Substitutions in a nanobody against the toxin RelE

The target is the addiction module toxin RelE from Micrococcales.

Target sequence: MKPLDFSPLADEKWAYIVEHDRKLAEAIDPVFDRIESGALPGQMFDNHARFTTVRVHGRDEICAVVWEVKDDHLYVVYVGRSPVS

Starting nanobody, numbered sequentially rather than by an antibody scheme: QVQLVESGGGSVQAGGSLRLSCAASGTVSLIEILGWFRQAPGKEREGVAALATGDGTTYYADSVKGRFTVSLDNAKNTVYLQMNSLKPEDTALYYCAARNIFRPEDPVNFNARYWGQGTQVTVSA

In silico complex, binder last:
């Protein structure tokens, strides 16, 4: 099991969500646990990046968590509204 | 980002007391649970005590209830662990730990996001 760490930008966005959108924060927070435990492998986003989407029940907006798999840790690089492709 | 720095560890004889401190810095106002974990050599890390910052509720592992007290000084952003009636079995590396979101399912063994480096407590028979 690899520890989960956050980029400075992802950490800033996460702090914003925690402060301003409690329901979204509660929806996203368990996703970090699932990523860390390996229960959520994610979809391929790039060479070493993976993602999953998250939404609050009853809301239209979709958020995403993007992380990279490093040799000794997992590295969250994005938390926030899912970009339109 | 939250940084946690422990202090106050040391050696004490059984029956003695120690007080651990954990100074928190960074976005501390967004932390909803703070606590202490410990790890003895050859054993898994285990939760010891935790404090929910919203209402000040405290939680303890059964092995330390009545002997250890966790508290928070909001003005200093410092969490303390007062350890009384220490036993050799309490010998371990003690870690301060925190998470932004409090989920009450297992508050003593919460899945921490932020960790300190640890401070050693050694209790002699």
């Amino acid at each position: 099991m690899k520890p989960l760490d956050f980029s400075p930008l992802a950490d800033e966005k996460w702090a914003y969500i925690v402060e301003h959108d409690r329901k979204l924060a509660e929806a996203i927070d368990p996703v970090f646990d699932r990523i860390e435990s390996g229960a959520l492998p994610g979809q391929m986003f790039d060479n070493h990046a993976r993602f999953t989407t998250v939404r609050v029940h009853g809301r239209d907006e979709i958020c995403a968590v993007v992380w990279e798999v490093k040799d000794d840790h997992l590295y969250v690089v994005y938390v926030g509204r899912s970009p339109v492709s | 980002q939250v940084q946690l720095v422990e202090s106050g560890g040391g050696s004490v004889q059984a029956g003695g007391s120690l007080r651990l401190s954990c100074a928190a810095s960074g976005t501390v106002s967004l932390i909803e649970i703070l606590g202490w974990f410990r790890q003895a050599p050859g054993k898994e890390r285990e939760g010891v005590a935790a404090l929910a910052t919203g209402d000040g509720t405290t939680y303890y592992a059964d092995s330390v209830k009545g002997r250890f007290t966790v508290s928070l000084d909001n003005a200093k952003n410092t969490v303390y662990l007062q350890m009384n009636s220490l036993k050799p079995e309490d010998t371990a590396l003690y870690y301060c730990a925190a998470r932004n979101i409090f989920r009450p399912e297992d508050p003593v063994n919460f899945n921490a996001r932020y960790w300190g480096q640890g401070t050693q407590v050694t209790v002699s028979a």

All structures and effects on binding described here are computed predictions, not laboratory measurements.

Q: In the nanobody's CDR1 loop, Glu32 forms a salt bridge with the target's Arg22. What does changing glutamate 32 to tryptophan do?

A: It is predicted to impair binding greatly, so the starting design remains the template, the best design so far. The variant cannot be placed reliably on the target, probably because a bulky, neutral ring cannot replace the charge pair.

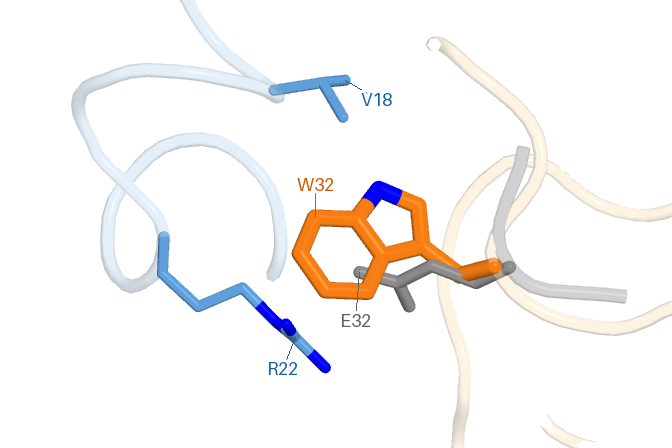
Glutamate 32 (gray) to tryptophan (orange), with the target's Val18 and Arg22 in blue. Throughout, dashed lines are the polar contacts of just the one model drawn; some don't hold up in repeat predictions, and the text doesn't count them.

Q: Asn100, in CDR3, hydrogen-bonds to the target's Trp14 and rests against its Val18. How does asparagine 100 to threonine fare?

A: The substitution is predicted to impair binding and is dropped. The modelled complex is uncertain, but threonine's shorter, branched side chain may be unable to reach Trp14.

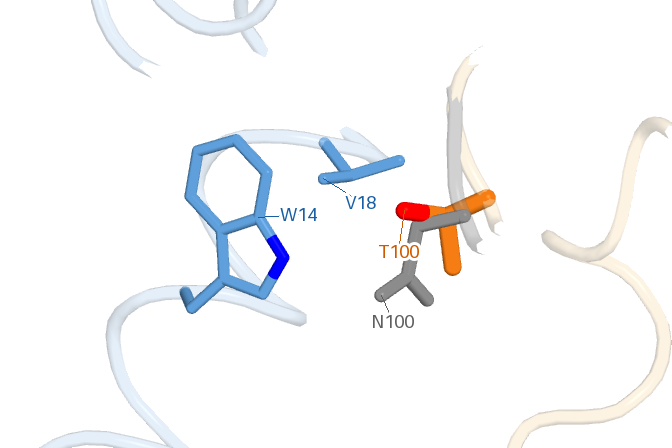
Asparagine 100 to threonine, beside the target's Trp14 and Val18.

Q: Arg103, in CDR3, forms salt bridges with the target's Asp29 and Asp33 and touches its Pro30. What follows from changing arginine 103 to glycine?

A: This is predicted to impair binding severely, and no dependable complex emerges. Glycine removes a positive charge facing two acids and may also loosen the loop.

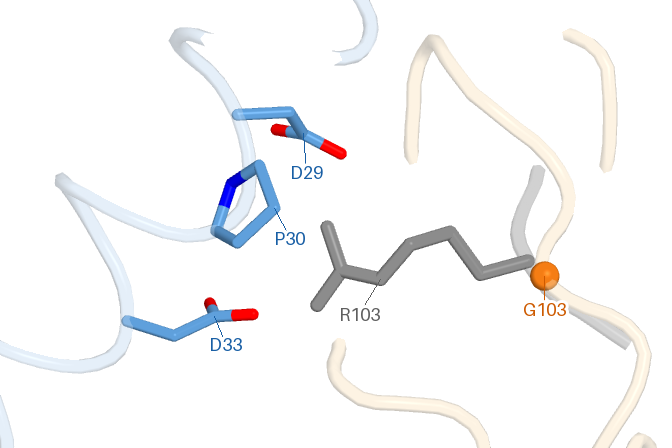
Arginine 103 to glycine, near the target's Asp29, Pro30 and Asp33.

Q: What about arginine 103 to isoleucine, which offers the same target residues a hydrophobic side chain?

A: It too is predicted to impair binding severely, leaving the nanobody's placement uncertain. Nonpolar bulk does not make up for the loss, which suggests that charge matters here.

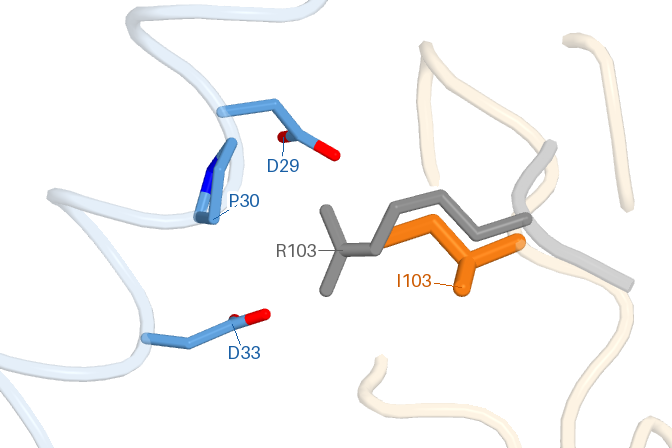
Arginine 103 to isoleucine, near the target's Asp29, Pro30 and Asp33.

Q: Ile101, in CDR3, lies against the target's Trp14, Arg22 and Asp29. What is the effect of isoleucine 101 to glutamate?

A: Predicted binding is greatly impaired, with no trustworthy arrangement of the two proteins. Although glutamate could in principle pair with Arg22, it probably sacrifices nonpolar packing and is repelled by Asp29.

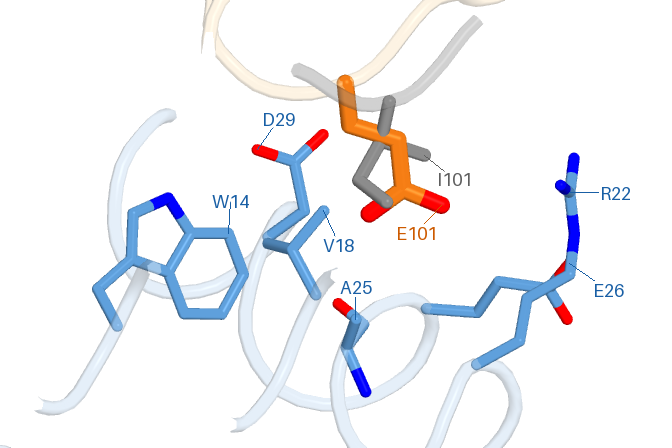
Isoleucine 101 to glutamate, among target residues including Trp14, Arg22 and Asp29.

Q: Asn111, in CDR3, hydrogen-bonds to the target's Asp33. How does asparagine 111 to glycine turn out?

A: It is predicted to improve binding, and this design becomes the template. Gly111 only grazes Asp33, but the nanobody's Asn100 gains packing against target Trp14, and its Ile101 against target Ala25 and Glu26. Removing the side chain may let the loop settle better, even though the nanobody loses a hydrogen bond from Arg99 and a salt bridge from Arg113.

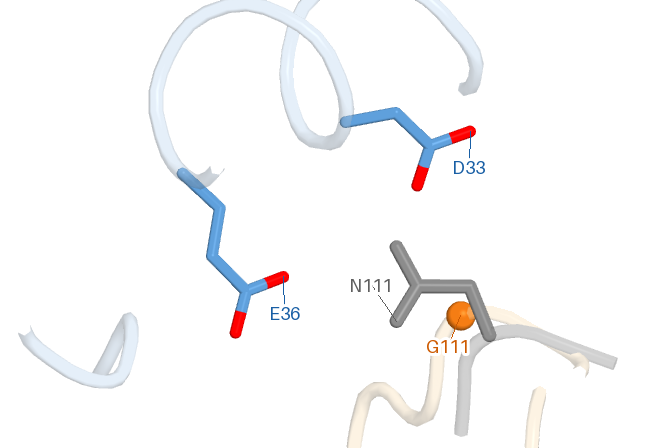
Asparagine 111 to glycine, beside the target's Asp33 and Glu36.

Q: Leu34, in CDR1, makes no lasting contact with the target. Does changing leucine 34 to methionine matter?

A: It is predicted to impair binding, so leucine stays. Methionine makes no lasting contact either, yet contacts shift elsewhere, and the nanobody's Tyr114 loses a hydrogen bond to target Asp11. The effect is presumably indirect.

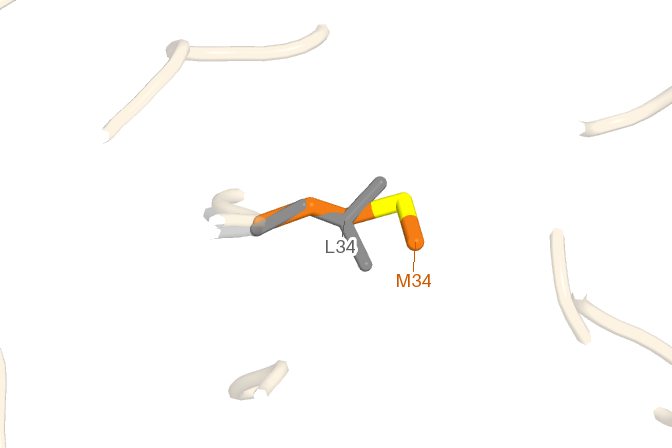
Leucine 34 to methionine, with no target residue close enough to draw.

Q: Glu32 pairs with the target's Arg22. What happens when glutamate 32 to aspartate shortens this CDR1 side chain by one carbon?

A: The change is predicted to impair binding. The salt bridge survives, but the nanobody's Asn100 and Ile101 lose packing against target Trp14 and Glu26, respectively. Maintaining the bridge with a shorter acid may pull the nanobody out of position.

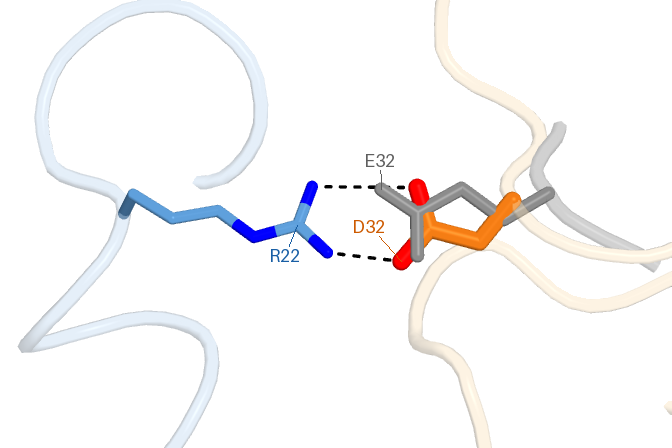
Glutamate 32 to aspartate, with the target's Arg22.

Q: Leu30, in CDR1, covers Ala15, Val18 and Glu19 on a target helix. What does leucine 30 to valine do?

A: Valine is predicted to impair binding and is not kept. It still meets Ala15 and Val18 but misses Glu19, and the nanobody's Ile101 loses some packing too. Leucine's extra reach seems useful along this helix.

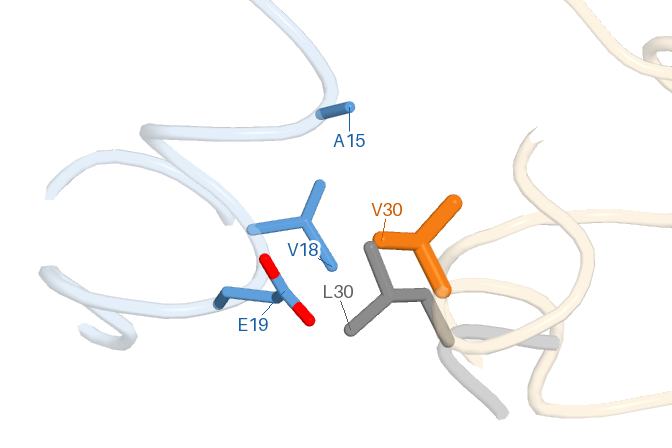
Leucine 30 to valine, with the target's Ala15, Val18 and Glu19.

Q: In the current template, Arg103 of CDR3 forms a salt bridge with the target's Asp33. How does arginine 103 to lysine compare?

A: Lysine is predicted to improve binding and joins the template. In this model it only brushes Asp33, so the contacts do not explain the gain. Unlike glycine and isoleucine, it preserves a positive charge near the target's acids, which may be why it is tolerated.

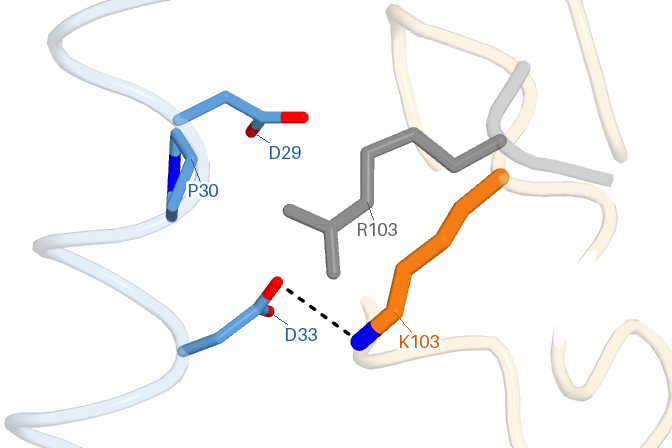
Arginine 103 to lysine, near the target's Asp29, Pro30 and Asp33.

Q: Ile33, in CDR1, has no consistent contact with the target. What comes of changing isoleucine 33 to asparagine?

A: This is predicted to improve binding, and the template now carries Asn33 along with Lys103 and Gly111. The polar replacement has no consistent target contact either, leaving the reason unclear.

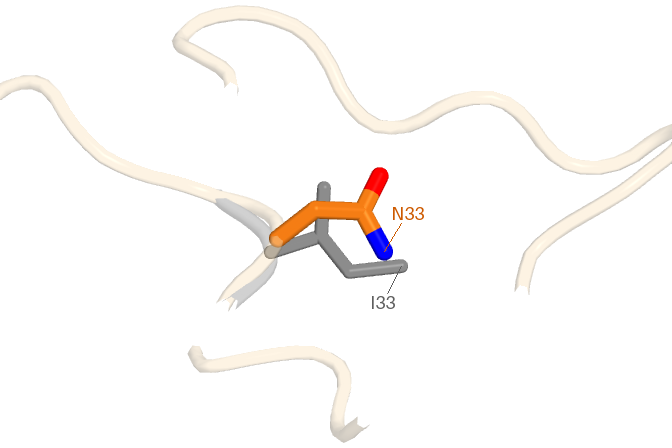
Isoleucine 33 to asparagine, with no target residue close enough to draw.

Q: Gly111, in CDR3, sits just within reach of the target's Asp33 and Glu36. What is the result of glycine 111 to tyrosine?

A: The substitution is predicted to impair binding greatly. Tyrosine presses against the target's Met1, Asp33, Glu36 and Ser37, while the nanobody's framework residue Trp115 loses contact with target Pro3. Despite its added contacts, the ring may act as a wedge between the surfaces.

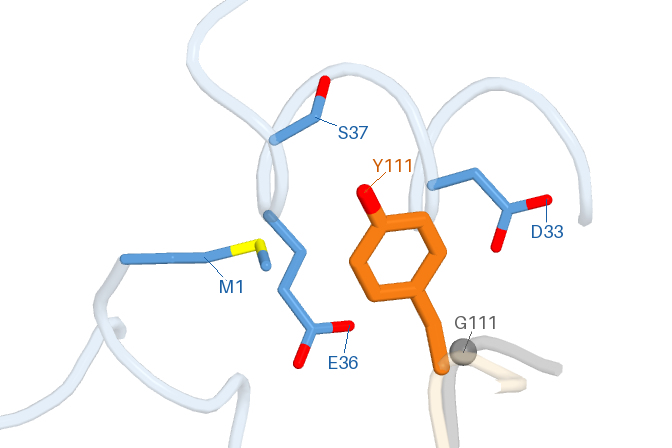
Glycine 111 to tyrosine, with the target's Met1, Asp33, Glu36 and Ser37.

Q: Tyr114, in CDR3, hydrogen-bonds to the target's Asp11. What does a trial of tyrosine 114 to asparagine show?

A: Predicted binding is essentially unchanged, and the template keeps tyrosine. Asparagine also hydrogen-bonds to Asp11, suggesting that the aromatic ring is dispensable.

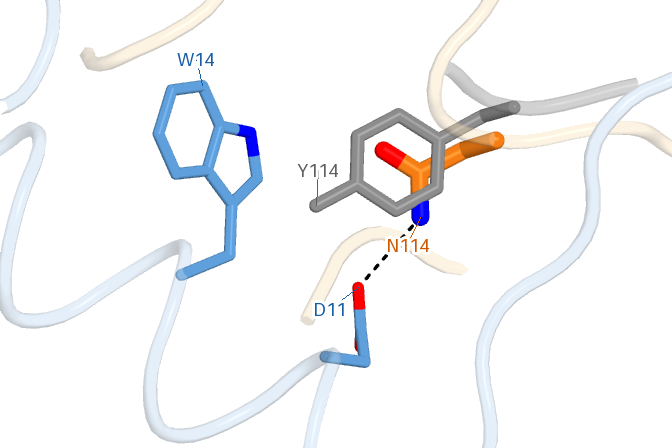
Tyrosine 114 to asparagine, beside the target's Asp11 and Trp14.

Q: Ile101 of CDR3 now nestles among the target's Arg22, Ala25, Glu26 and Asp29. How does isoleucine 101 to valine fare?

A: It is predicted to impair binding severely. Valine touches target Val18 instead of those four residues, and the nanobody's Gln1 loses contacts with target Asp11, Glu12 and Ala15. Together with the glutamate trial, this suggests that the site needs both nonpolar character and isoleucine's size.

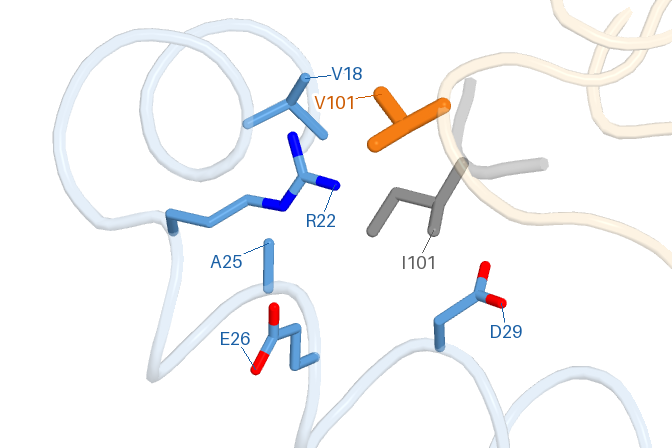
Isoleucine 101 to valine, with the target's Val18, Arg22, Ala25, Glu26 and Asp29.

Q: Arg113, in CDR3, lies against the target's Phe6 and Phe32, forms salt bridges with its Asp29 and Asp33, and hydrogen-bonds to the Asp29 backbone. What does arginine 113 to threonine do?

A: Threonine is predicted to impair binding greatly, and no reliable complex results. A short, neutral side chain probably supplies neither arginine's long packing surface nor its charge pairing.

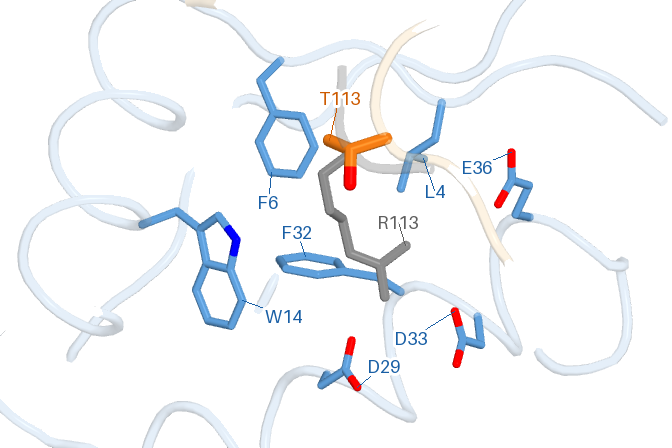
Arginine 113 to threonine, among target residues including Phe6, Asp29, Phe32 and Asp33.

Q: Gly111 of CDR3 makes only faint contact with the target's acidic Asp33 and Glu36. What happens when glycine 111 to arginine adds a positive charge there?

A: This is predicted to impair binding severely, with no convincing fit to the target. Since tyrosine also fares badly and glycine outdoes asparagine, space or backbone flexibility probably matters more here than charge.

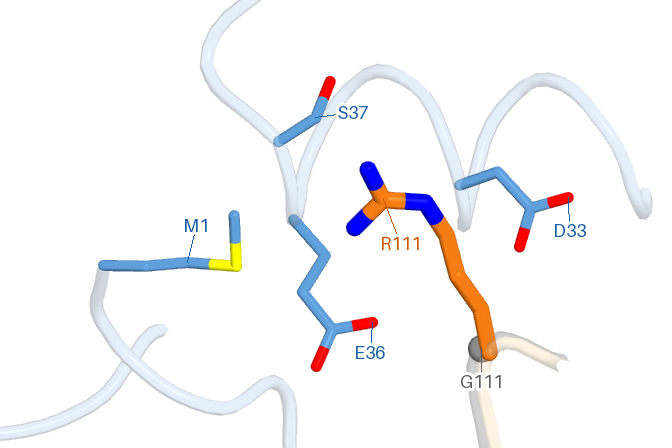
Glycine 111 to arginine, with the target's Met1, Asp33, Glu36 and Ser37.

Q: Tyr114 of CDR3 still hydrogen-bonds to the target's Asp11. What is the effect of tyrosine 114 to leucine?

A: Binding is predicted to stay about the same, and the template stands. Leucine hardly reaches Asp11, while the nanobody's Gln1 gains a hydrogen bond to that residue and its Trp115 gains one to the backbone of target Leu4. Tyrosine's bond appears to be minor or replaceable.

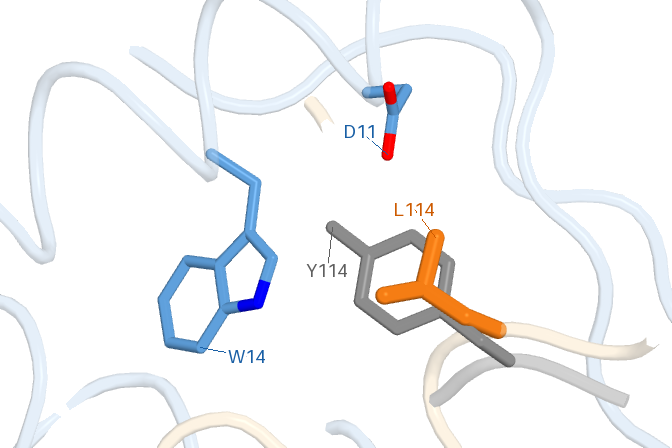
Tyrosine 114 to leucine, beside the target's Asp11 and Trp14.

Q: Glu32 of CDR1 remains paired with the target's Arg22. How does glutamate 32 to tyrosine turn out?

A: It is predicted to impair binding greatly. Tyr32 finds no stable partner, and although the nanobody's Phe102 gains contacts, its Lys103 loses a salt bridge to target Asp33. As with tryptophan, the missing charge pair with Arg22 is the likely cause.

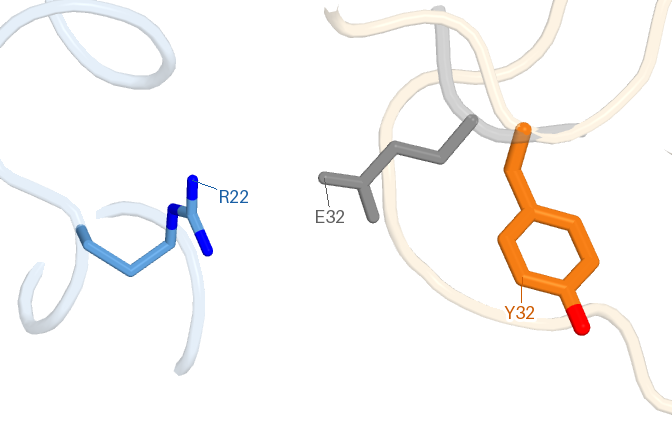
Glutamate 32 to tyrosine, with the target's Arg22.

The best design combines isoleucine 33 to asparagine, arginine 103 to lysine and asparagine 111 to glycine. Together these are predicted to improve binding greatly over the start, and the interface is modelled with confidence.

Final sequence: QVQLVESGGGSVQAGGSLRLSCAASGTVSLIENLGWFRQAPGKEREGVAALATGDGTTYYADSVKGRFTVSLDNAKNTVYLQMNSLKPEDTALYYCAARNIFKPEDPVNFGARYWGQGTQVTVSA

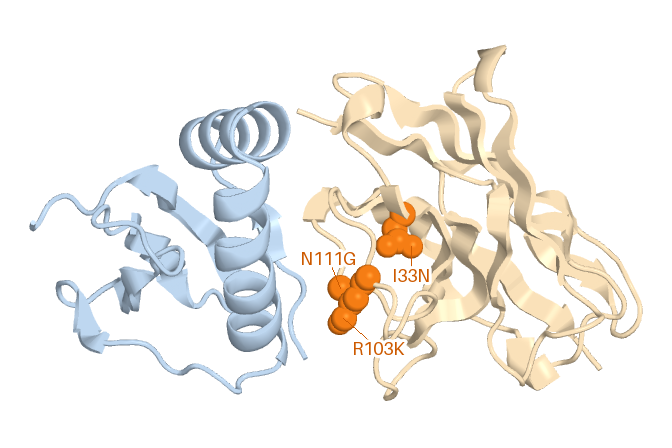
The final complex, with the target pale blue, the nanobody pale orange and the side chains that differ from the start as orange spheres.

The predictions favor a binder that meets the target's Asp29 and Asp33 with positive charges, here Arg99, Lys103 and Arg113, and meets the target's Arg22 with a glutamate at position 32. Along the target's helices, they favor the nonpolar reach of the nanobody's Leu30 and Ile101, with its Asn100 hydrogen-bonding to target Trp14. Glycine is preferred at nanobody position 111, and Asn33 and Leu34 are preferred without steady contact, while position 114 tolerates both polar and nonpolar replacements. The changes to avoid, by these predictions, are removing the charge at 32, 103 or 113, shortening the side chain at 30, 32, 100 or 101, placing an acid at 101, and adding bulk at 111.